Changing a minibinder against a bacterial DUF4440 domain-containing protein

The binder covered a largely nonpolar stretch of the target, made up of one face of a helix, the strands beside it and several loops, with glutamines and glutamates around the rim. The binder itself was a helical protein of 91 residues. All structures and binding outcomes described here were computed, and none was measured in an assay.

Target sequence: MENAAILATIETMTDAFAAGDVDTILATYETGATVVAAPGVPVSGDAALRAMFQQFIAQGVTFTYGAHDVVMAGDVALHLMKWTAPTPEGDATALSVAVLRKQSDGSWKMVIDQPFGDAVMQAEAAE

Starting binder sequence: SRKKVIRKLDRAMARLWRKYADPDDEEILNILIKMIGNLGKVQFLGREEDLKELLKELEEIAENPDDDPKVVLEKALAKIKEYAEMVKARN

Each step changed the baseline, meaning the best design up to that point, and was compared with it.

The first step was Phe44Ile, in the binder's second helix, where the phenylalanine lay against the target's Val61, Pro86 and Thr87. The variant was predicted to perform better than the baseline. Isoleucine kept Val61 and traded the other two for Phe63 and Ala85, suggesting that a compact, branched side chain fitted this nonpolar patch better than a flat ring. The change was kept, although binder Arg2 lost its salt bridge to target Glu89.

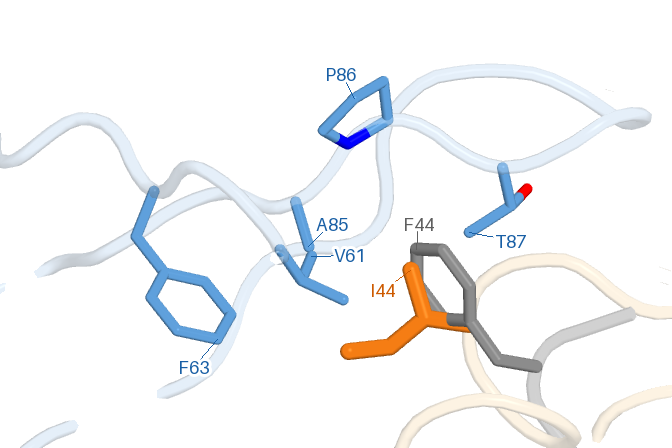
Phe44Ile beside target Val61, Phe63, Ala85, Pro86 and Thr87, with the old side chain gray, the new one orange and target residues blue. Dashes in these pictures mark polar contacts in a single prediction; the text counts only contacts that most of the models share.

Lys34Glu and Lys41Phe came next, in the same helix. Lys34 rested against target Gln55, while Lys41 touched Gln59 and hydrogen-bonded to its backbone. Predicted affinity increased. Glu34 stayed against Gln55, and Phe41 gave up the hydrogen bond but reached Val61 as well as Gln59. The added nonpolar contact may have helped, though neither change was tried alone. Both were carried forward.

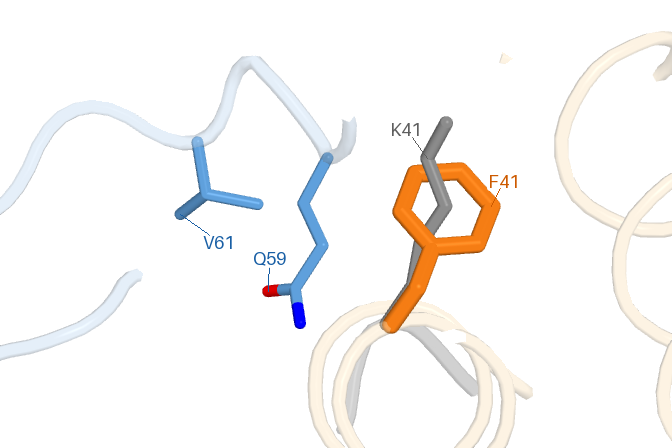
Lys41Phe with target Gln59 and Val61.

Arg2Gln altered a residue in the first helix that leaned against target Glu89. The result was likely a poorer binder than the baseline. Glutamine only grazed Glu89. Even without a salt bridge, arginine's length and positive charge probably suited this acidic loop, so Arg2 stayed.

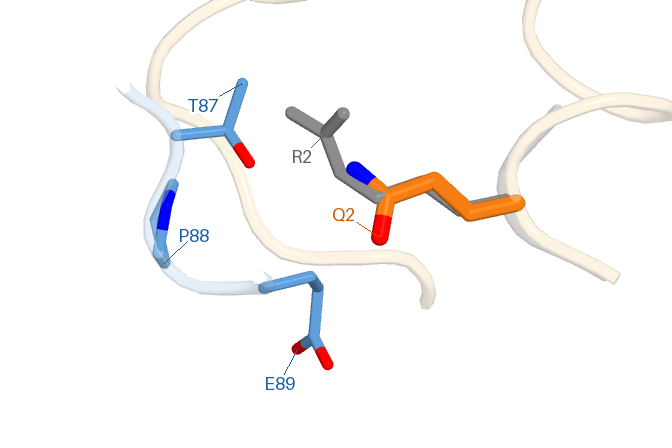
Arg2Gln near target Thr87, Pro88 and Glu89.

The next step paired Arg11Pro with Arg47Ile. Arg11, in the first helix, formed a salt bridge with target Glu127, and Arg47, in a loop, brushed Pro88. The baseline was expected to remain by far the better binder. Pro11 had no lasting contact, and Ile47 only skimmed Glu89. Proline lacks the backbone hydrogen that a helix needs, so distortion may have compounded the loss of the charge pair.

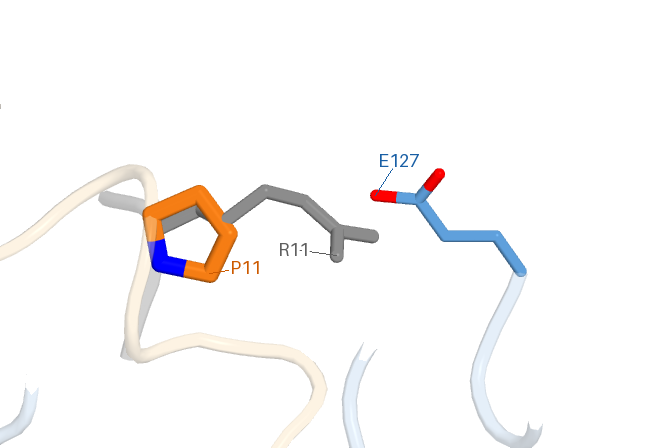
Arg11Pro with target Glu127.

Arg11Glu was then combined with Ala14Val, at an alanine that sat against target Gly40. In the prediction, this variant performed far worse than the baseline. Val14 still met Gly40, but Glu11 made no stable contact. A negative charge may have been unwelcome near Glu127, or valine too bulky against the glycine's backbone; the pairing left both possibilities open.

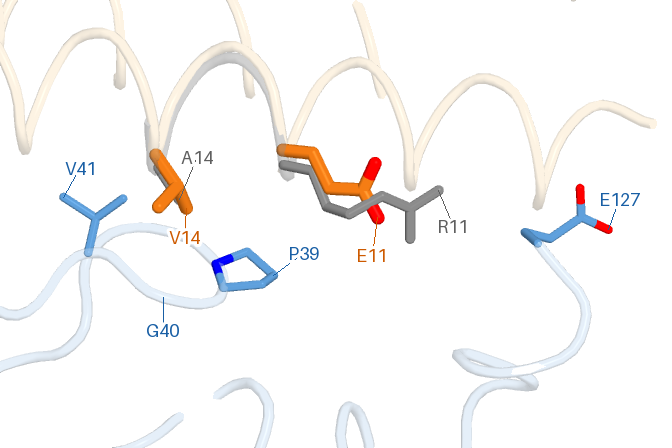
Ala14Val and Arg11Glu with target Pro39, Gly40, Val41 and Glu127.

Trp17Tyr and Glu34Asn followed. Trp17, in the first helix, spanned target Val41 and Val43, and Glu34 lay against Gln55. Modelled affinity fell sharply. Tyrosine reached only Val41, and asparagine hardly met Gln55. The binder also lost the Arg11 salt bridge and the contact of Ile33 with target Ala48. Both replacements were smaller and plausibly covered too little surface.

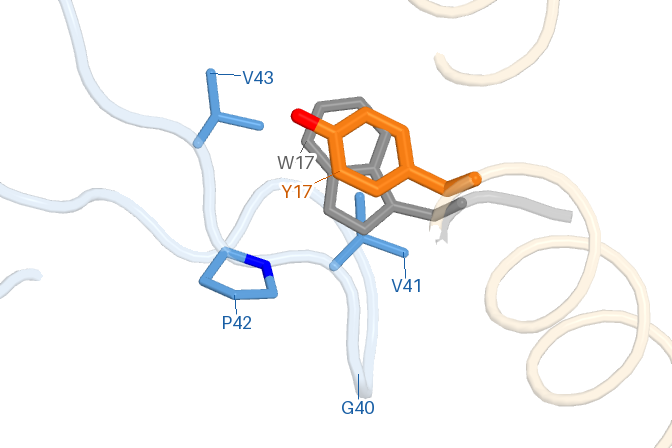
Trp17Tyr with target Gly40, Val41, Pro42 and Val43.

Asn38Leu changed a second-helix residue in glancing contact with target Gln55. This variant was likely on par with the baseline. Leucine made an equally faint contact with Gln59, and binder Trp17 regained a hydrogen bond to the backbone of target Pro42. Position 38 seemed too peripheral for a nonpolar side chain to pay off, and Asn38 was retained.

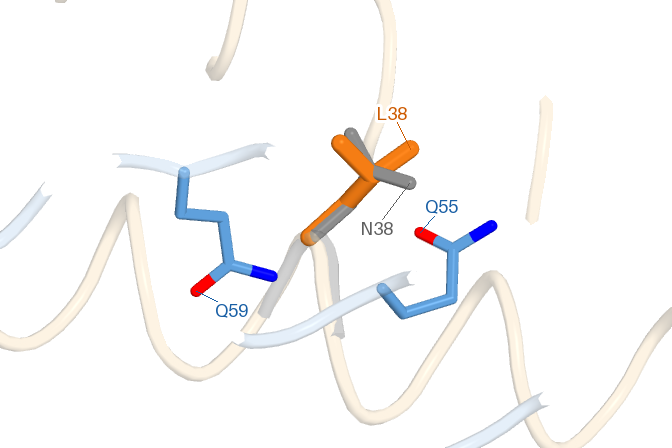
Asn38Leu with target Gln55 and Gln59.

Asp10Gly and Ile36Phe were made together. Asp10, in the first helix, touched target Pro39, while Ile36, in the second, nestled among Ala37, Val41 and Phe56. The computed comparison left the baseline far ahead as a binder. The variant could not be placed reliably on the target, so its contacts were unknown. Phenylalanine may have overfilled a snug site, and glycine may have loosened the first helix.

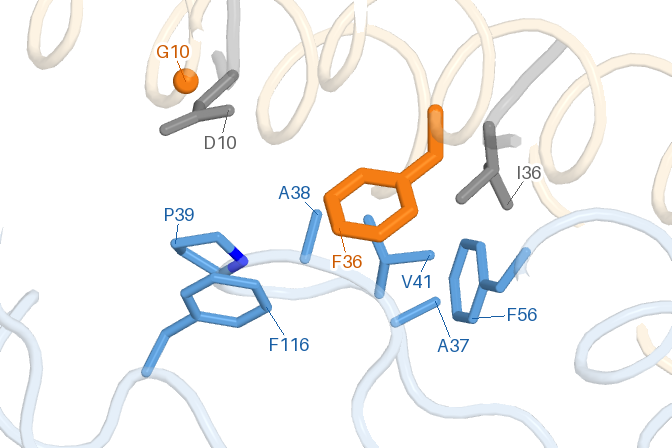
Ile36Phe and Asp10Gly with target Ala37, Pro39, Val41 and Phe56.

Glu34Arg and Ile36Asn altered the residue beside target Gln55 and the same isoleucine among Ala37, Val41 and Phe56. The variant was predicted to perform far worse than the baseline, again without a trustworthy binding arrangement. Burying a polar amide among nonpolar groups is generally costly, which would fit a site needing both the size and the chemistry of isoleucine. The charge reversal at 34 could also have contributed.

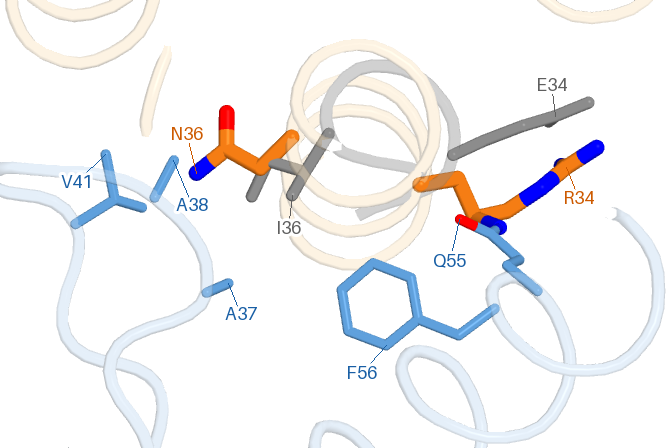
Ile36Asn and Glu34Arg with target Ala37, Val41, Gln55 and Phe56.

Asn30Leu, in the second helix, came with Gly46Ser, in the loop after it. The old residues lightly touched target Ala51 and Pro88, respectively. Predicted affinity decreased. The new residues made the same faint contacts, which left the decline unexplained, and neither was kept.

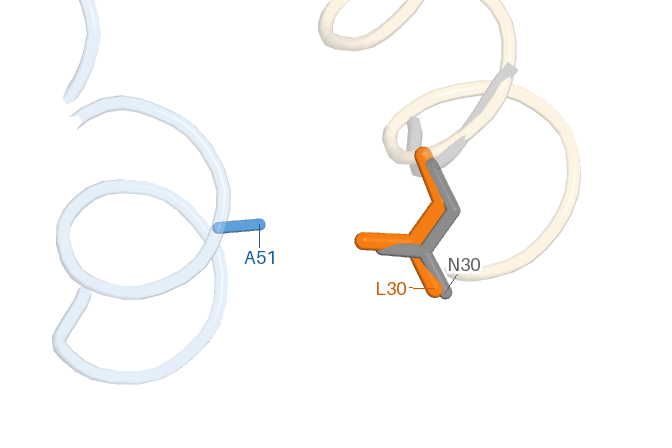
Asn30Leu with target Ala51.

Ala14Asp and Glu48Ile changed the alanine against target Gly40 and a third-helix glutamate lying near the like charge of target Glu89. The pair likely made a poorer binder than the baseline. Yet Ile48 contacted Glu89 and hydrogen-bonded to it through the binder's backbone, and Arg2 recovered its salt bridge. Asp14 remained against Gly40, where the cost of stripping water from a charged group may have outweighed those gains.

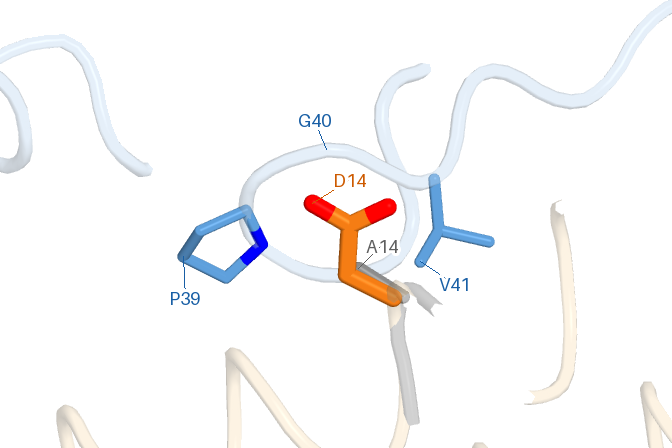
Ala14Asp with target Pro39, Gly40 and Val41.

Gly37Ser and Gly40Arg added side chains to the binder's second helix. Gly37 skimmed target Gln55, Phe56 and Gln59, and binder Gly40 had no persistent partner. The baseline was expected to stay the better binder. Ser37 hydrogen-bonded to both glutamines and touched Phe56, and Arg40 reached Phe116, but binder Ile44 lost target Phe63. The extra bulk may have propped the helix away from the surface, showing how new contacts can come at the expense of fit.

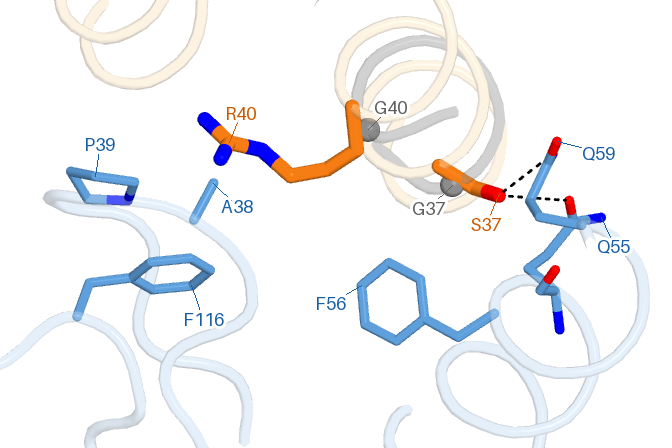
Gly37Ser and Gly40Arg with target Gln55, Phe56, Gln59 and Phe116.

Gly37Asp revisited that glycine near target Gln55, Phe56 and Gln59, together with Glu48Arg at the glutamate near Glu89. This variant's computed performance was far below the baseline's. Asp37 pressed against all three neighbours and hydrogen-bonded to Gln59, while Arg48 scarcely reached Glu89. Ile44 again lost Phe63. The recurrence suggested that position 37 had little room for a side chain, although neither replacement there was isolated.

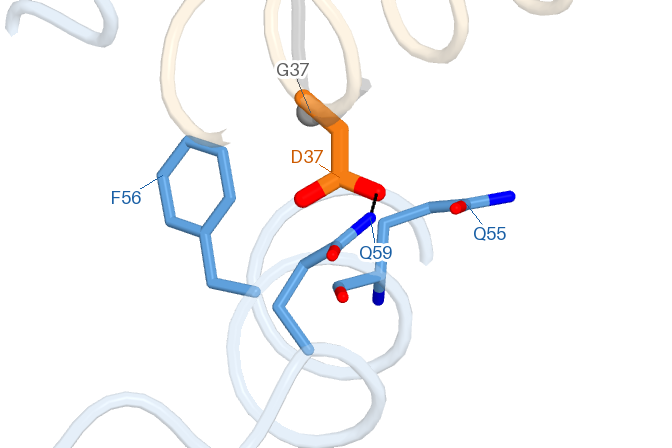
Gly37Asp with target Gln55, Phe56 and Gln59.

Lys4Glu, in the first helix, was paired with Ala84His, in the fourth. Neither old residue had a regular contact with the target. Modelled affinity rose. Glu4 still had no partner, but His84 formed a hydrogen bond to target Gln59, a plausible source of the gain, though an indirect effect of Glu4 could not be excluded. The Arg11 salt bridge to Glu127 disappeared, so it was apparently dispensable. Both changes entered the baseline.

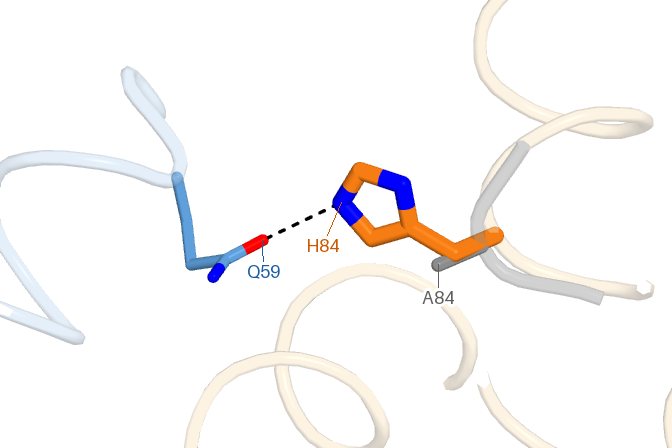
Ala84His with target Gln59.

Ala14Tyr and Glu34Phe put aromatic rings in place of the residues touching target Gly40 and Gln55. The result was likely a far poorer binder than the baseline, and no dependable complex emerged. If valine and aspartate had already been a poor fit against Gly40, tyrosine would have been harder still to accommodate, but Phe34 may have shared the responsibility.

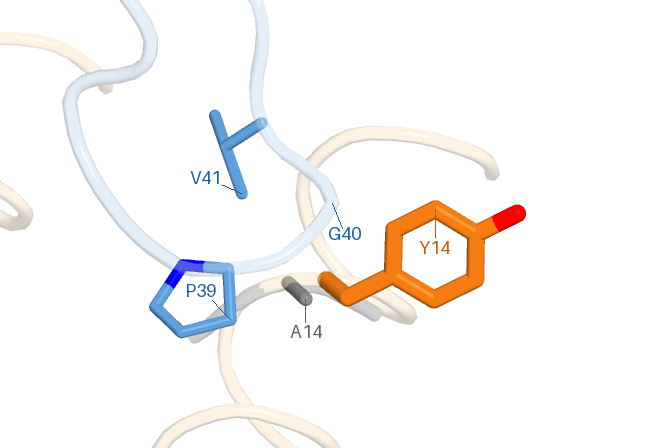
Ala14Tyr with target Pro39, Gly40 and Val41.

Arg47Thr shortened the loop residue that brushed target Pro88. The variant was expected to match the baseline as a binder, and was not adopted. Threonine brushed Pro88 just as lightly. This tolerance hinted that proline had been the more damaging partner in the earlier pairing of Arg11Pro with Arg47Ile.

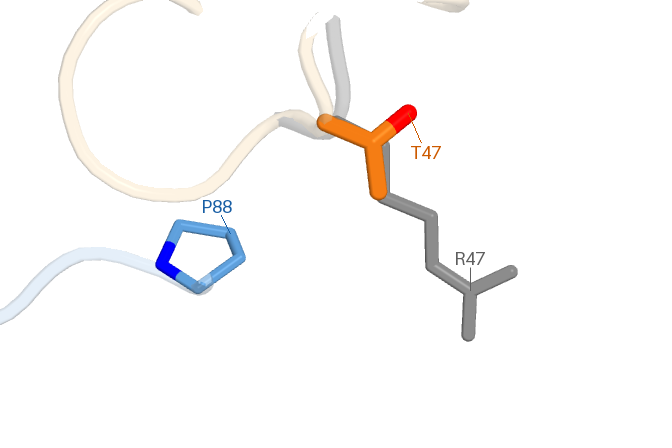
Arg47Thr with target Pro88.

The best design overall carried Lys4Glu, Lys34Glu, Lys41Phe, Phe44Ile and Ala84His. It was predicted to bind far better than the starting design, and its interface was modelled with confidence.

Final binder sequence: SRKEVIRKLDRAMARLWRKYADPDDEEILNILIEMIGNLGFVQILGREEDLKELLKELEEIAENPDDDPKVVLEKALAKIKEYHEMVKARN

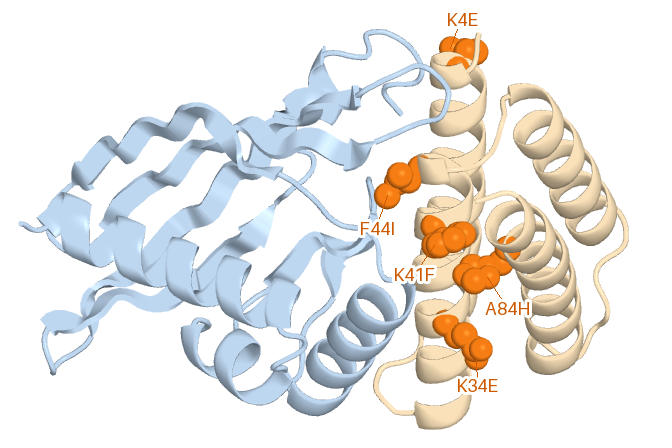
The whole final complex, with the target pale blue, the binder pale orange and side chains that differ from the start as orange spheres.

The predictions favored a binder with well-fitted nonpolar side chains at the centre of the interface. In the second helix, these were Ile33 against target Ala48, Ala51 and Met52, Ile36 against Ala37 and Phe56, Phe41 against Gln59 and Val61, and Ile44 against Val61, Phe63 and Ala85. The first helix supplied the broad ring of Trp17 across target Val41 and Val43. Where the two proteins came close, small residues were preferred, namely binder Ala14 and Gly37. Around the rim, the favored design set Arg2 by target Glu89, Asp10 by Pro39 and Glu34 by Gln55, with hydrogen bonds from Arg7 to Gln122 and from His84 to Gln59. Binder positions 38 and 47 each tolerated a substitution.

The predictions disfavored designs with larger side chains at binder positions 14 or 37, an aromatic or polar residue at 36, a smaller ring at 17, proline or glutamate at 11, or glutamine at 2. Apart from the last, these warnings came from paired changes and were correspondingly less certain. Extra hydrogen bonds and salt bridges did not by themselves ensure better predicted binding, and appeared most useful when the nonpolar fit was preserved.